# Fitting a nanobody to a recombinase surface

How can a nanobody cover a patch of exposed hydrocarbon while accommodating the polar groups around it? Burying nonpolar side chains is generally favorable, but burying an amide or carboxylate costs energy unless a partner replaces the water it loses. This site poses both problems, with helices and strands rich in leucine and isoleucine alongside asparagines and acidic residues.

The target is a resolvase/invertase-type recombinase catalytic domain-containing protein from Erysipelotrichales, possibly just one domain of it. Every structure here is computed, and every effect on binding is a calculated estimate, not a laboratory measurement.

Target sequence: MKQQRAWIHCRVLAESSRNLLNYQEEVLSNLADDNNLKIVGVTKSISSGKNFNSFDMQKLITHIKRHDIDIILVTSRKRISIYDDLYEEFEMLCKMHDVLIISLKDIEDIISNIFSNC

Starting nanobody: QVQLVESGGGLAQAGGSLRLSCAASGRTFSIIIMAWFRQPPGKEREFVAAGIVYDGSTYYADSVKGRFTISRDNAKNTVYLQMNSLKPEDTAVYYCAALDFSKAGGNYRFQYWGQGTQVTVSS

Predicted structure:
């Protein structure tokens, strides 16, 4: 069985929130380990989330296009972008290169939707 | 592109036990929930148990809590349902189902279903 290759992406808006980068990385690293994912890269960015111009986002995009990644792990979609339409552009790029974005917030929302209404 | 195959059904006496298995094959890396449903004779299909792949959380219908246990073997992409203290009302066709995160599309329905395995519990 081929082990899936995961990239961890972390982002906060400001230096005052730097400790949250470590929290995001820790949570996502534990998820990767628990699911036998090989962590092949980590990006930790202090940036606005309003565009993809940061060095870390460009690095991630480069690796997506090189087919070095199977899965991108984020705590929420807003780690990639605060704008829904820009997130959808990124998601389309990932789909074109067979990369799945796994957002913990999205998984939590799915679970809540399925089981809260039972 | 994902196939689910149930096994382990059969006849049991009340108070007895059975263990169901569901083997997933194909492109399974984006499966985030594996679940068991059942359809009793003449009734609608109902939820039994679910396991969340990424955090190991489990959920159970009230009617089976304490009696049934769902577990998963990540290496084999196999989920199990250990059914203890069986009752005649547990008689049903049991179905394995899987939710693929890549196909959710704002719709949180299970996309893959097995063909079912019959469980019959005699009094």
């Amino acid at each position: 069985m081929k082990q899936q290759r995961a990239w961890i992406h972390c982002r906060v808006l400001a230096e005052s929130s730097r400790n949250l980068l470590n929290y995001q990385e820790e949570v996502l690293s534990n998820l990767a380990d628990d699911n036998n994912l090989k962590i092949v890269g980590v990006t930790k960015s202090i940036s606005s989330g309003k565009n993809f111009n940061s060095f870390d986002m460009q690095k991630l995009i480069t690796h997506i296009k090189r087919h070095d990644i199977d899965i991108i792990l984020v705590t929420s979609r807003k780690r990639i972008s605060i704008y829904d339409d820009l997130y959808e552009e990124f998601e389309m790029l990932c789909k074109m290169h067979d990369v799945l974005i796994i957002s913990l917030k999205d998984i939590e929302d799915i679970i809540s939707n399925i089981f809260s209404n039972c | 592109q994902v196939q689910l195959v149930e096994s382990g059904g059969g006849l049991a006496q009340a108070g007895g036990s059975l263990r169901l298995s569901c083997a997933a094959s194909g492109r399974t890396f984006s499966i985030i929930i594996m679940a068991w449903f059942r359809q009793p004779p003449g009734k609608e299909r109902e939820f039994v148990a679910a396991g969340i792949v990424y955090d190991g959380s489990t959920y159970y219908a009230d009617s089976v809590k304490g009696r049934f246990t769902i577990s998963r073997d990540n290496a084999k992409n196999t989920v199990y349902l250990q059914m203890n203290s069986l009752k005649p009302e547990d008689t049903a066709v049991y179905y394995c189902a899987a939710l693929d995160f890549s196909k959710a599309g704002g719709n949180y329905r299970f996309q893959y279903w097995g063909q079912g395995t019959q469980v019959t519990v005699s009094s």

Numbering runs sequentially along each chain, without an antibody numbering scheme. Mutations always refer to the binder, and each variant is built on and compared with the running best, initially the starting nanobody.

## S30N+Y54E

Binder S30 in CDR1 grazes target L100, while Y54 in CDR2 rests against target L31 and N35. The variant comes out far behind in the prediction, with no reliable pose. Placing a carboxylate against leucine is a plausible cause, although S30N may contribute.

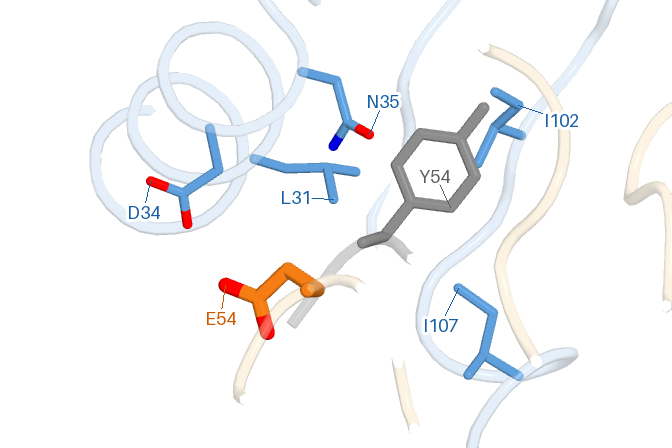
Y54E near target L31, D34 and N35, with the old side chain gray, the new one orange and target residues blue. These views use one predicted model apiece and draw its polar contacts as dashes; some don't hold up in repeat predictions, and the text doesn't count them.

## L99D

In CDR3, L99 leans on target I110. Aspartate here puts the variant far behind in the prediction, and its placement becomes uncertain. The short, charged side chain probably pays to shed water and gains little from isoleucine in return.

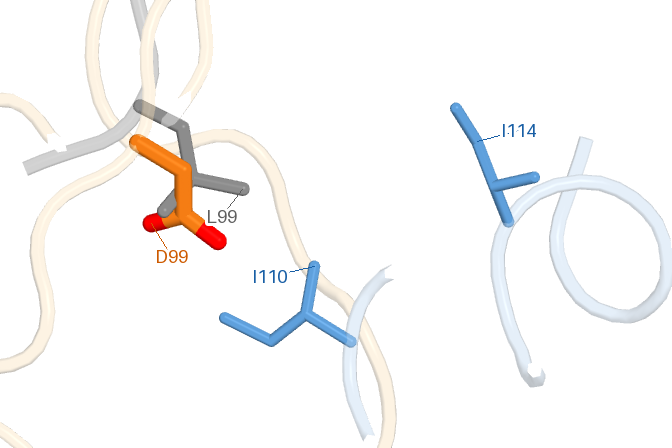
L99D beside target I110 and I114.

## Y59D

The CDR2 residue Y59 lies against target I111 and F115. This variant comes out behind in the prediction, without a trustworthy binding geometry. Aspartate likely covers these nonpolar side chains poorly and brings an unpartnered charge.

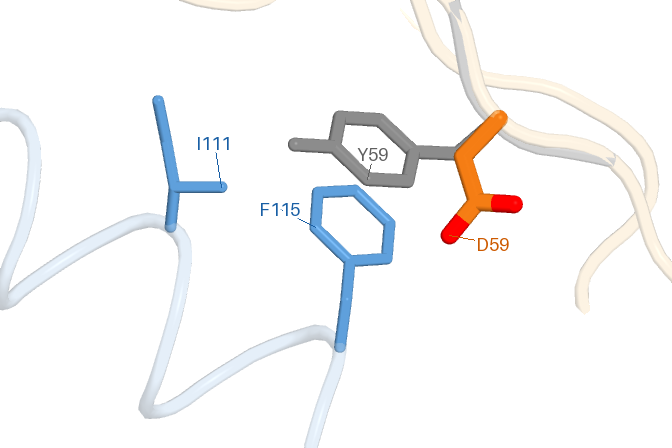
Y59D, laid onto the earlier design's pose, with target I111 and F115.

## F101Y

F101 in CDR3 nestles among target L100, I102, D106, I107 and I110. Tyrosine comes out ahead in the prediction and joins the running best. It keeps that packing and adds hydrogen bonds to target D106 and the S103 backbone. The benefit likely arises because the ring still suits the hydrocarbon while its new hydroxyl reaches polar partners.

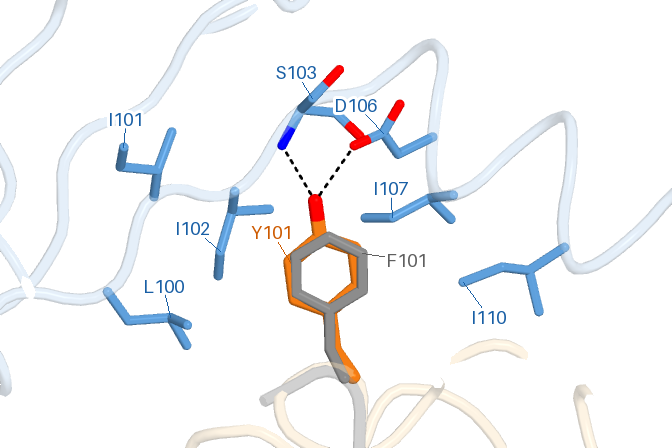
F101Y among target L100, I102, S103, D106, I107 and I110.

## Y54F+Y101I+S102Y

Binder Y54 touches target L31, N35 and I102, Y101 makes the contacts just described, and neighboring S102 brushes target L100. In the prediction, the combination comes out behind.

The pose shifts, and the new isoleucine only skims target L100 and I110. Binder F54 moves toward target I71, while Y102 reaches target E91, K95 and L100 and hydrogen-bonds to the V99 and I101 backbone. These gains may not repay the loss of Y101, though no mutation is isolated.

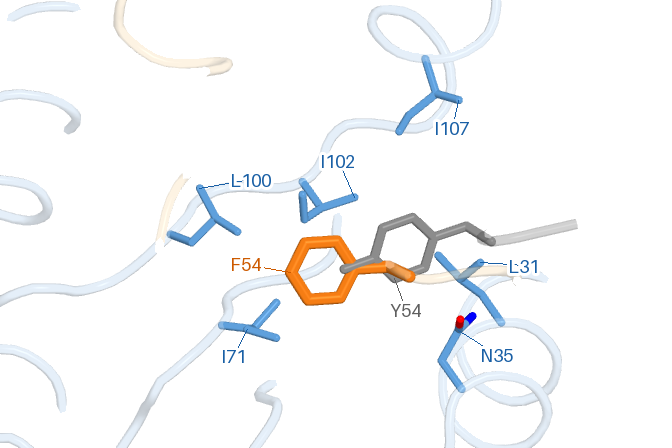
Y54F near target L31, N35, I71 and I102.

## L99Q

Glutamine replaces the leucine that meets target I110. The prediction has this variant coming out behind. Binder Q99 makes only glancing contact with target I110 and I114, suggesting that some useful nonpolar packing is lost in this setting.

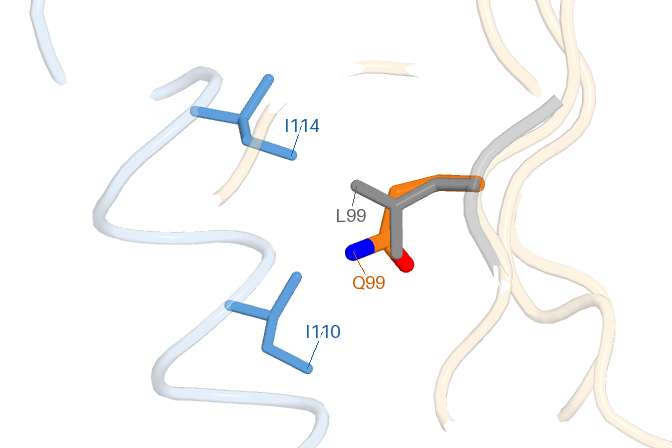
L99Q alongside target I110 and I114.

## Y108I

Binder Y108 in CDR3 sits against target I110, N113 and I114. With isoleucine, the variant comes out about level in the prediction and is not kept. It touches the same residues, so an aromatic ring seems unnecessary here.

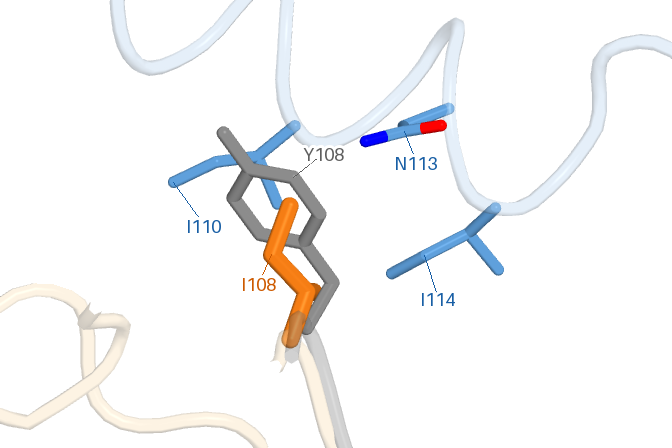
Y108I with target I110, N113 and I114.

## Y108E

Glutamate now replaces that same tyrosine against target I110, N113 and I114. The predicted standing is essentially unchanged, and Y108 stays. The glutamate retains those neighbors and hydrogen-bonds to target N113. Tolerance of both hydrocarbon and charge suggests a position partly open to water.

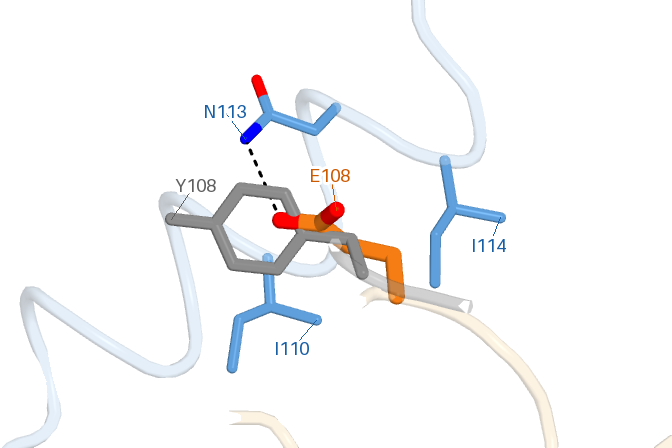
Y108E next to target I110, N113 and I114.

## Y101T

Binder Y101 combines broad packing with hydrogen bonds to target S103 and D106. Threonine comes out far behind in the prediction, leaving no dependable pose. It also has a hydroxyl, but is probably too short to fill the space or reach the same partners.

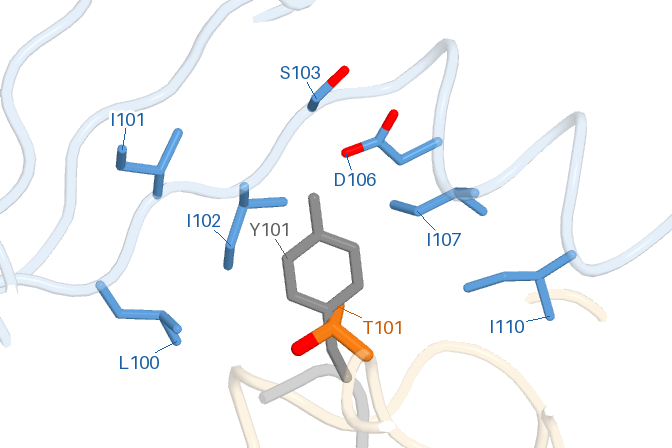
Y101T amid target I102, S103, D106, I107 and I110.

## V53H

V53 in CDR2 lies just within reach of target N35. Histidine comes out neither ahead nor behind in the prediction, so valine remains. The new ring packs against target N35 and hydrogen-bonds to it, perhaps merely replacing interactions with water.

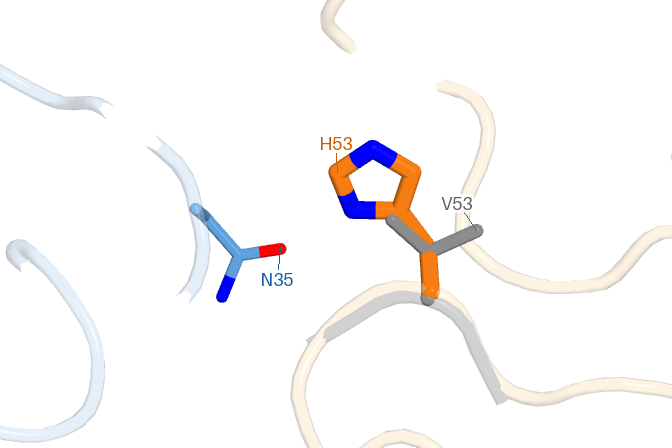
V53H beside target N35.

## Y59V+Y101R+Y108R

These binder tyrosines cover target I111 and F115 (Y59), the patch around I102 and D106 (Y101), and I110, N113 and I114 (Y108). Replacing them together leaves the variant far behind in the prediction, with its pose unresolved. Lost ring packing at 59 and 101 is a reasonable suspect, but individual effects cannot be separated.

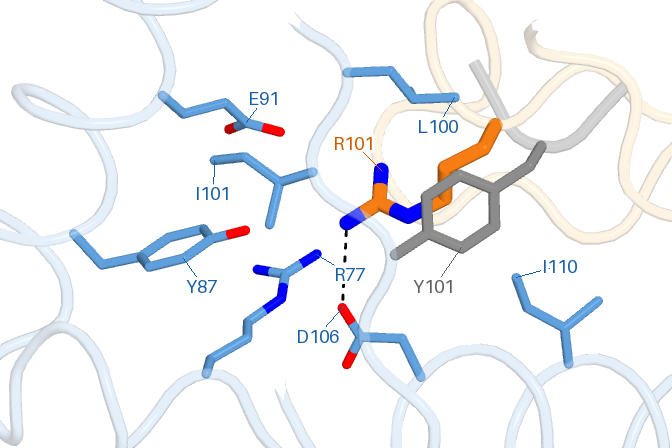
Y101R with target R77, E91, L100, D106 and I110.

## F29Y+I33F+Y54F

In CDR1, F29 contacts target Q4 and L100, and I33 skims target I110, I111, I114 and F115. Binder Y54 meets target L31, N35 and I102. Together, the mutations come out behind in the prediction.

Binder F33 packs against target I107, I110 and I111, and F54 preserves the tyrosine's contacts. However, binder Y29 loses target L100, A50 loses F115, and Y108 loses I114. The bulkier residue at 33 may disturb nearby packing, though the cause remains open.

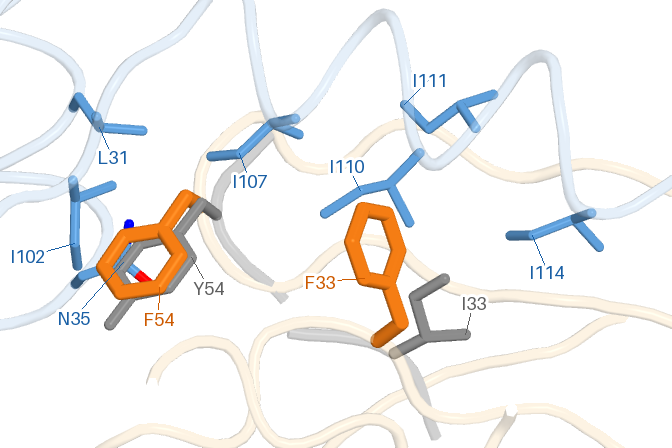
Y54F and I33F near target L31, N35, I107, I110 and I111.

## V53R+D55R

Binder V53 grazes target N35, and D55, also in CDR2, has no lasting contact. The pair comes out ahead in the prediction, and both arginines enter the running best.

Binder R55 forms a salt bridge with target E108, R53 still only brushes target N35, and Y54 gains target I107. Swapping an acid for a base near a target glutamate is the likeliest explanation, although neither mutation is tested alone.

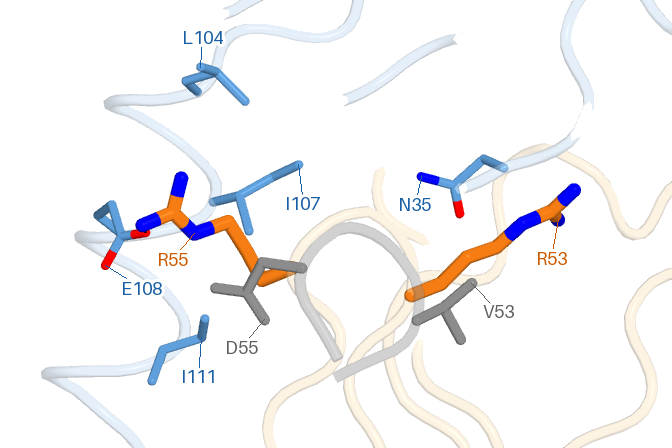
D55R and V53R with target N35, I107 and E108.

## I33V+Y54D

Binder I33 lightly touches target I110, I114 and F115, while Y54 covers target L31, N35 and I107. The prediction puts this variant far behind and offers no convincing placement. As with Y54E, an acid facing hydrocarbon may be responsible, but shrinking residue 33 could also matter.

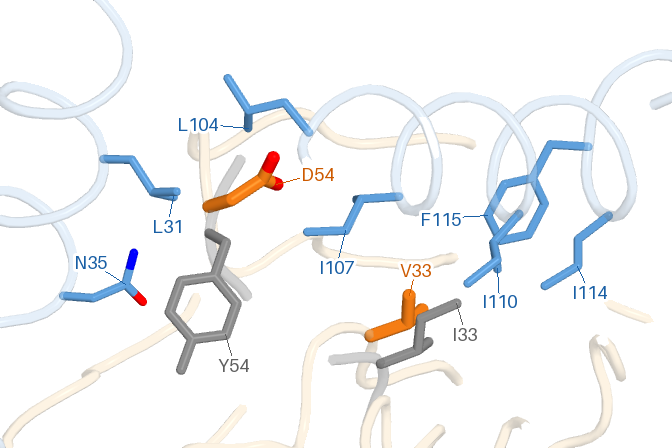
Y54D and I33V near target L31, N35, I107, I114 and F115.

## Y59W+Y101W+N107D

Binder Y59 rests on target I111 and F115, Y101 packs around target I102 and bonds to S103 and D106, and N107 in CDR3 has no stable partner. This set comes out behind in the prediction.

Binder W59 keeps its neighbors, and D107 remains unengaged. W101 hydrogen-bonds to the target I101 backbone, but loses the tyrosine's hydrogen bonds and its contact with target I107. A larger ring may fit less well here, though the other mutations could share responsibility.

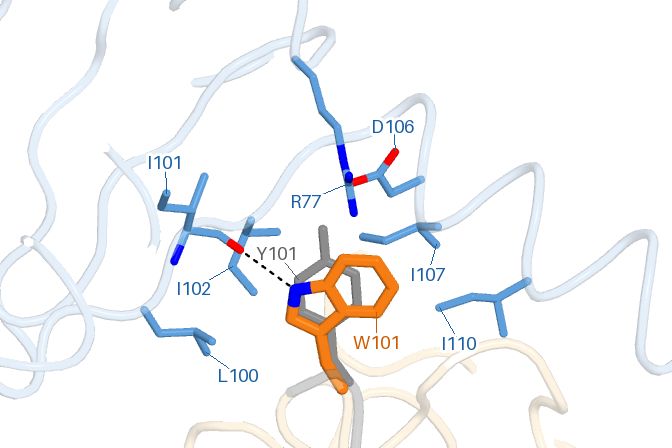
Y101W among target L100, I101, I102, D106 and I107.

## S30V+Y54H

Binder S30 now rests on target L100, and Y54 on target L31, N35 and I107. The variant comes out roughly even in the prediction and is set aside. Binder V30 meets target N35 and I102, while H54 contacts target L104 and hydrogen-bonds to E108. Framework R72 also gains a salt bridge to target D34, so new interactions may balance those lost.

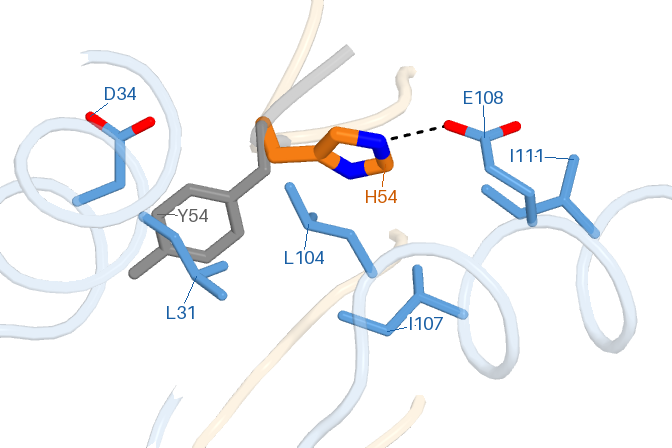
Y54H, with the old binder laid onto the new pose, near target L31, L104, I107 and E108.

## Y54D+Y59F

Binder Y54 packs against target L31, N35 and I107, and Y59 against target I111 and F115. In the prediction, the pair comes out far behind, with no credible pose. Every variant carrying an acid at 54 fares this way, which points toward Y54D more than the conservative Y59F, without isolating it.

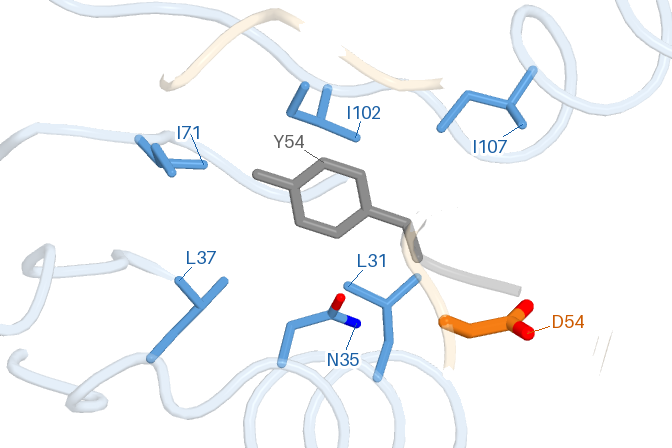
Y54D, laid onto the earlier design's pose, with target L31, N35, I102 and I107.

## I32F+I33L+L99Q

In CDR1, I32 contacts target I107 and I110, while I33 skims target I110, I114 and F115. Binder L99 leans on target I110. The combination comes out far ahead in the prediction and becomes the running best.

The pose shifts. Binder F32 spans target L31, N35, I102 and I107, L33 settles against target I111 and F115, and the backbones of binder F29 and I31 hydrogen-bond to target N35. Binder Q99 again makes only slight contact, and Y101 loses its hydrogen bond to target D106.

Better CDR1 packing plausibly drives the gain. Since L99Q alone was unfavorable on an earlier design, it may be either a tolerated cost or better suited to this pose.

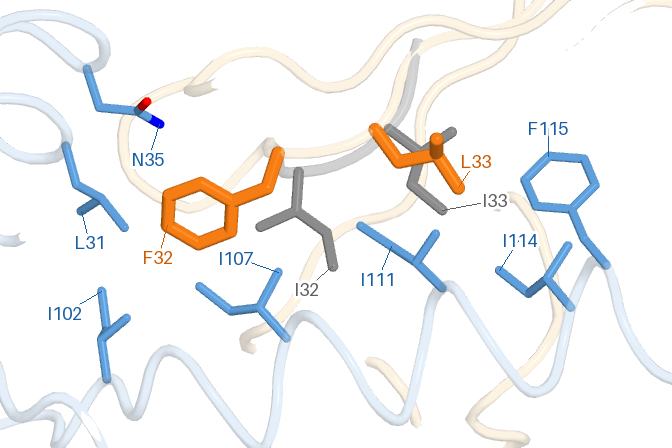
I32F and I33L, with the old binder laid onto the new pose, beside target L31, N35, I102, I107, I111 and F115.

## The resulting design

The best design overall carries I32F+I33L+V53R+D55R+L99Q+F101Y. It comes out far ahead of the start in the prediction, with a confidently modelled interface.

Final nanobody: QVQLVESGGGLAQAGGSLRLSCAASGRTFSIFLMAWFRQPPGKEREFVAAGIRYRGSTYYADSVKGRFTISRDNAKNTVYLQMNSLKPEDTAVYYCAAQDYSKAGGNYRFQYWGQGTQVTVSS

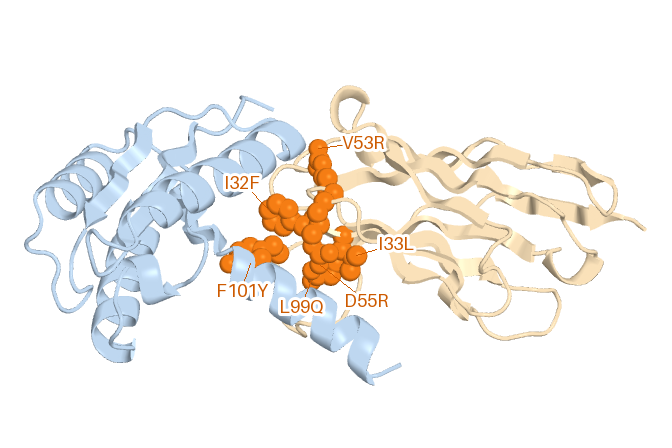
The whole final complex, with the target pale blue, the binder pale orange and side chains that differ from the start as orange spheres.

## What this target wants

The predictions favor broad nonpolar coverage with well-placed polar partners. Tyrosine at binder 101 has the most direct support, packing against target I102, I107 and I110 while reaching the S103 backbone. Binder F32 and L33, supported only in combination with Q99, cover the surface from target L31 to F115. Rings suit binder 54, near target L31 and I107, and 59, against target I111 and F115. At the rim, arginines at binder 53 and 55 are favored as a pair, meeting the target D34 backbone and E108 respectively. Binder 108 tolerates varied chemistry.

The predictions argue against aspartate at binder 59 or 99, small side chains at 101 and, from combined mutations only, acids at 54. They favor putting charge where it finds a partner, and keeping it off the leucine and isoleucine surface.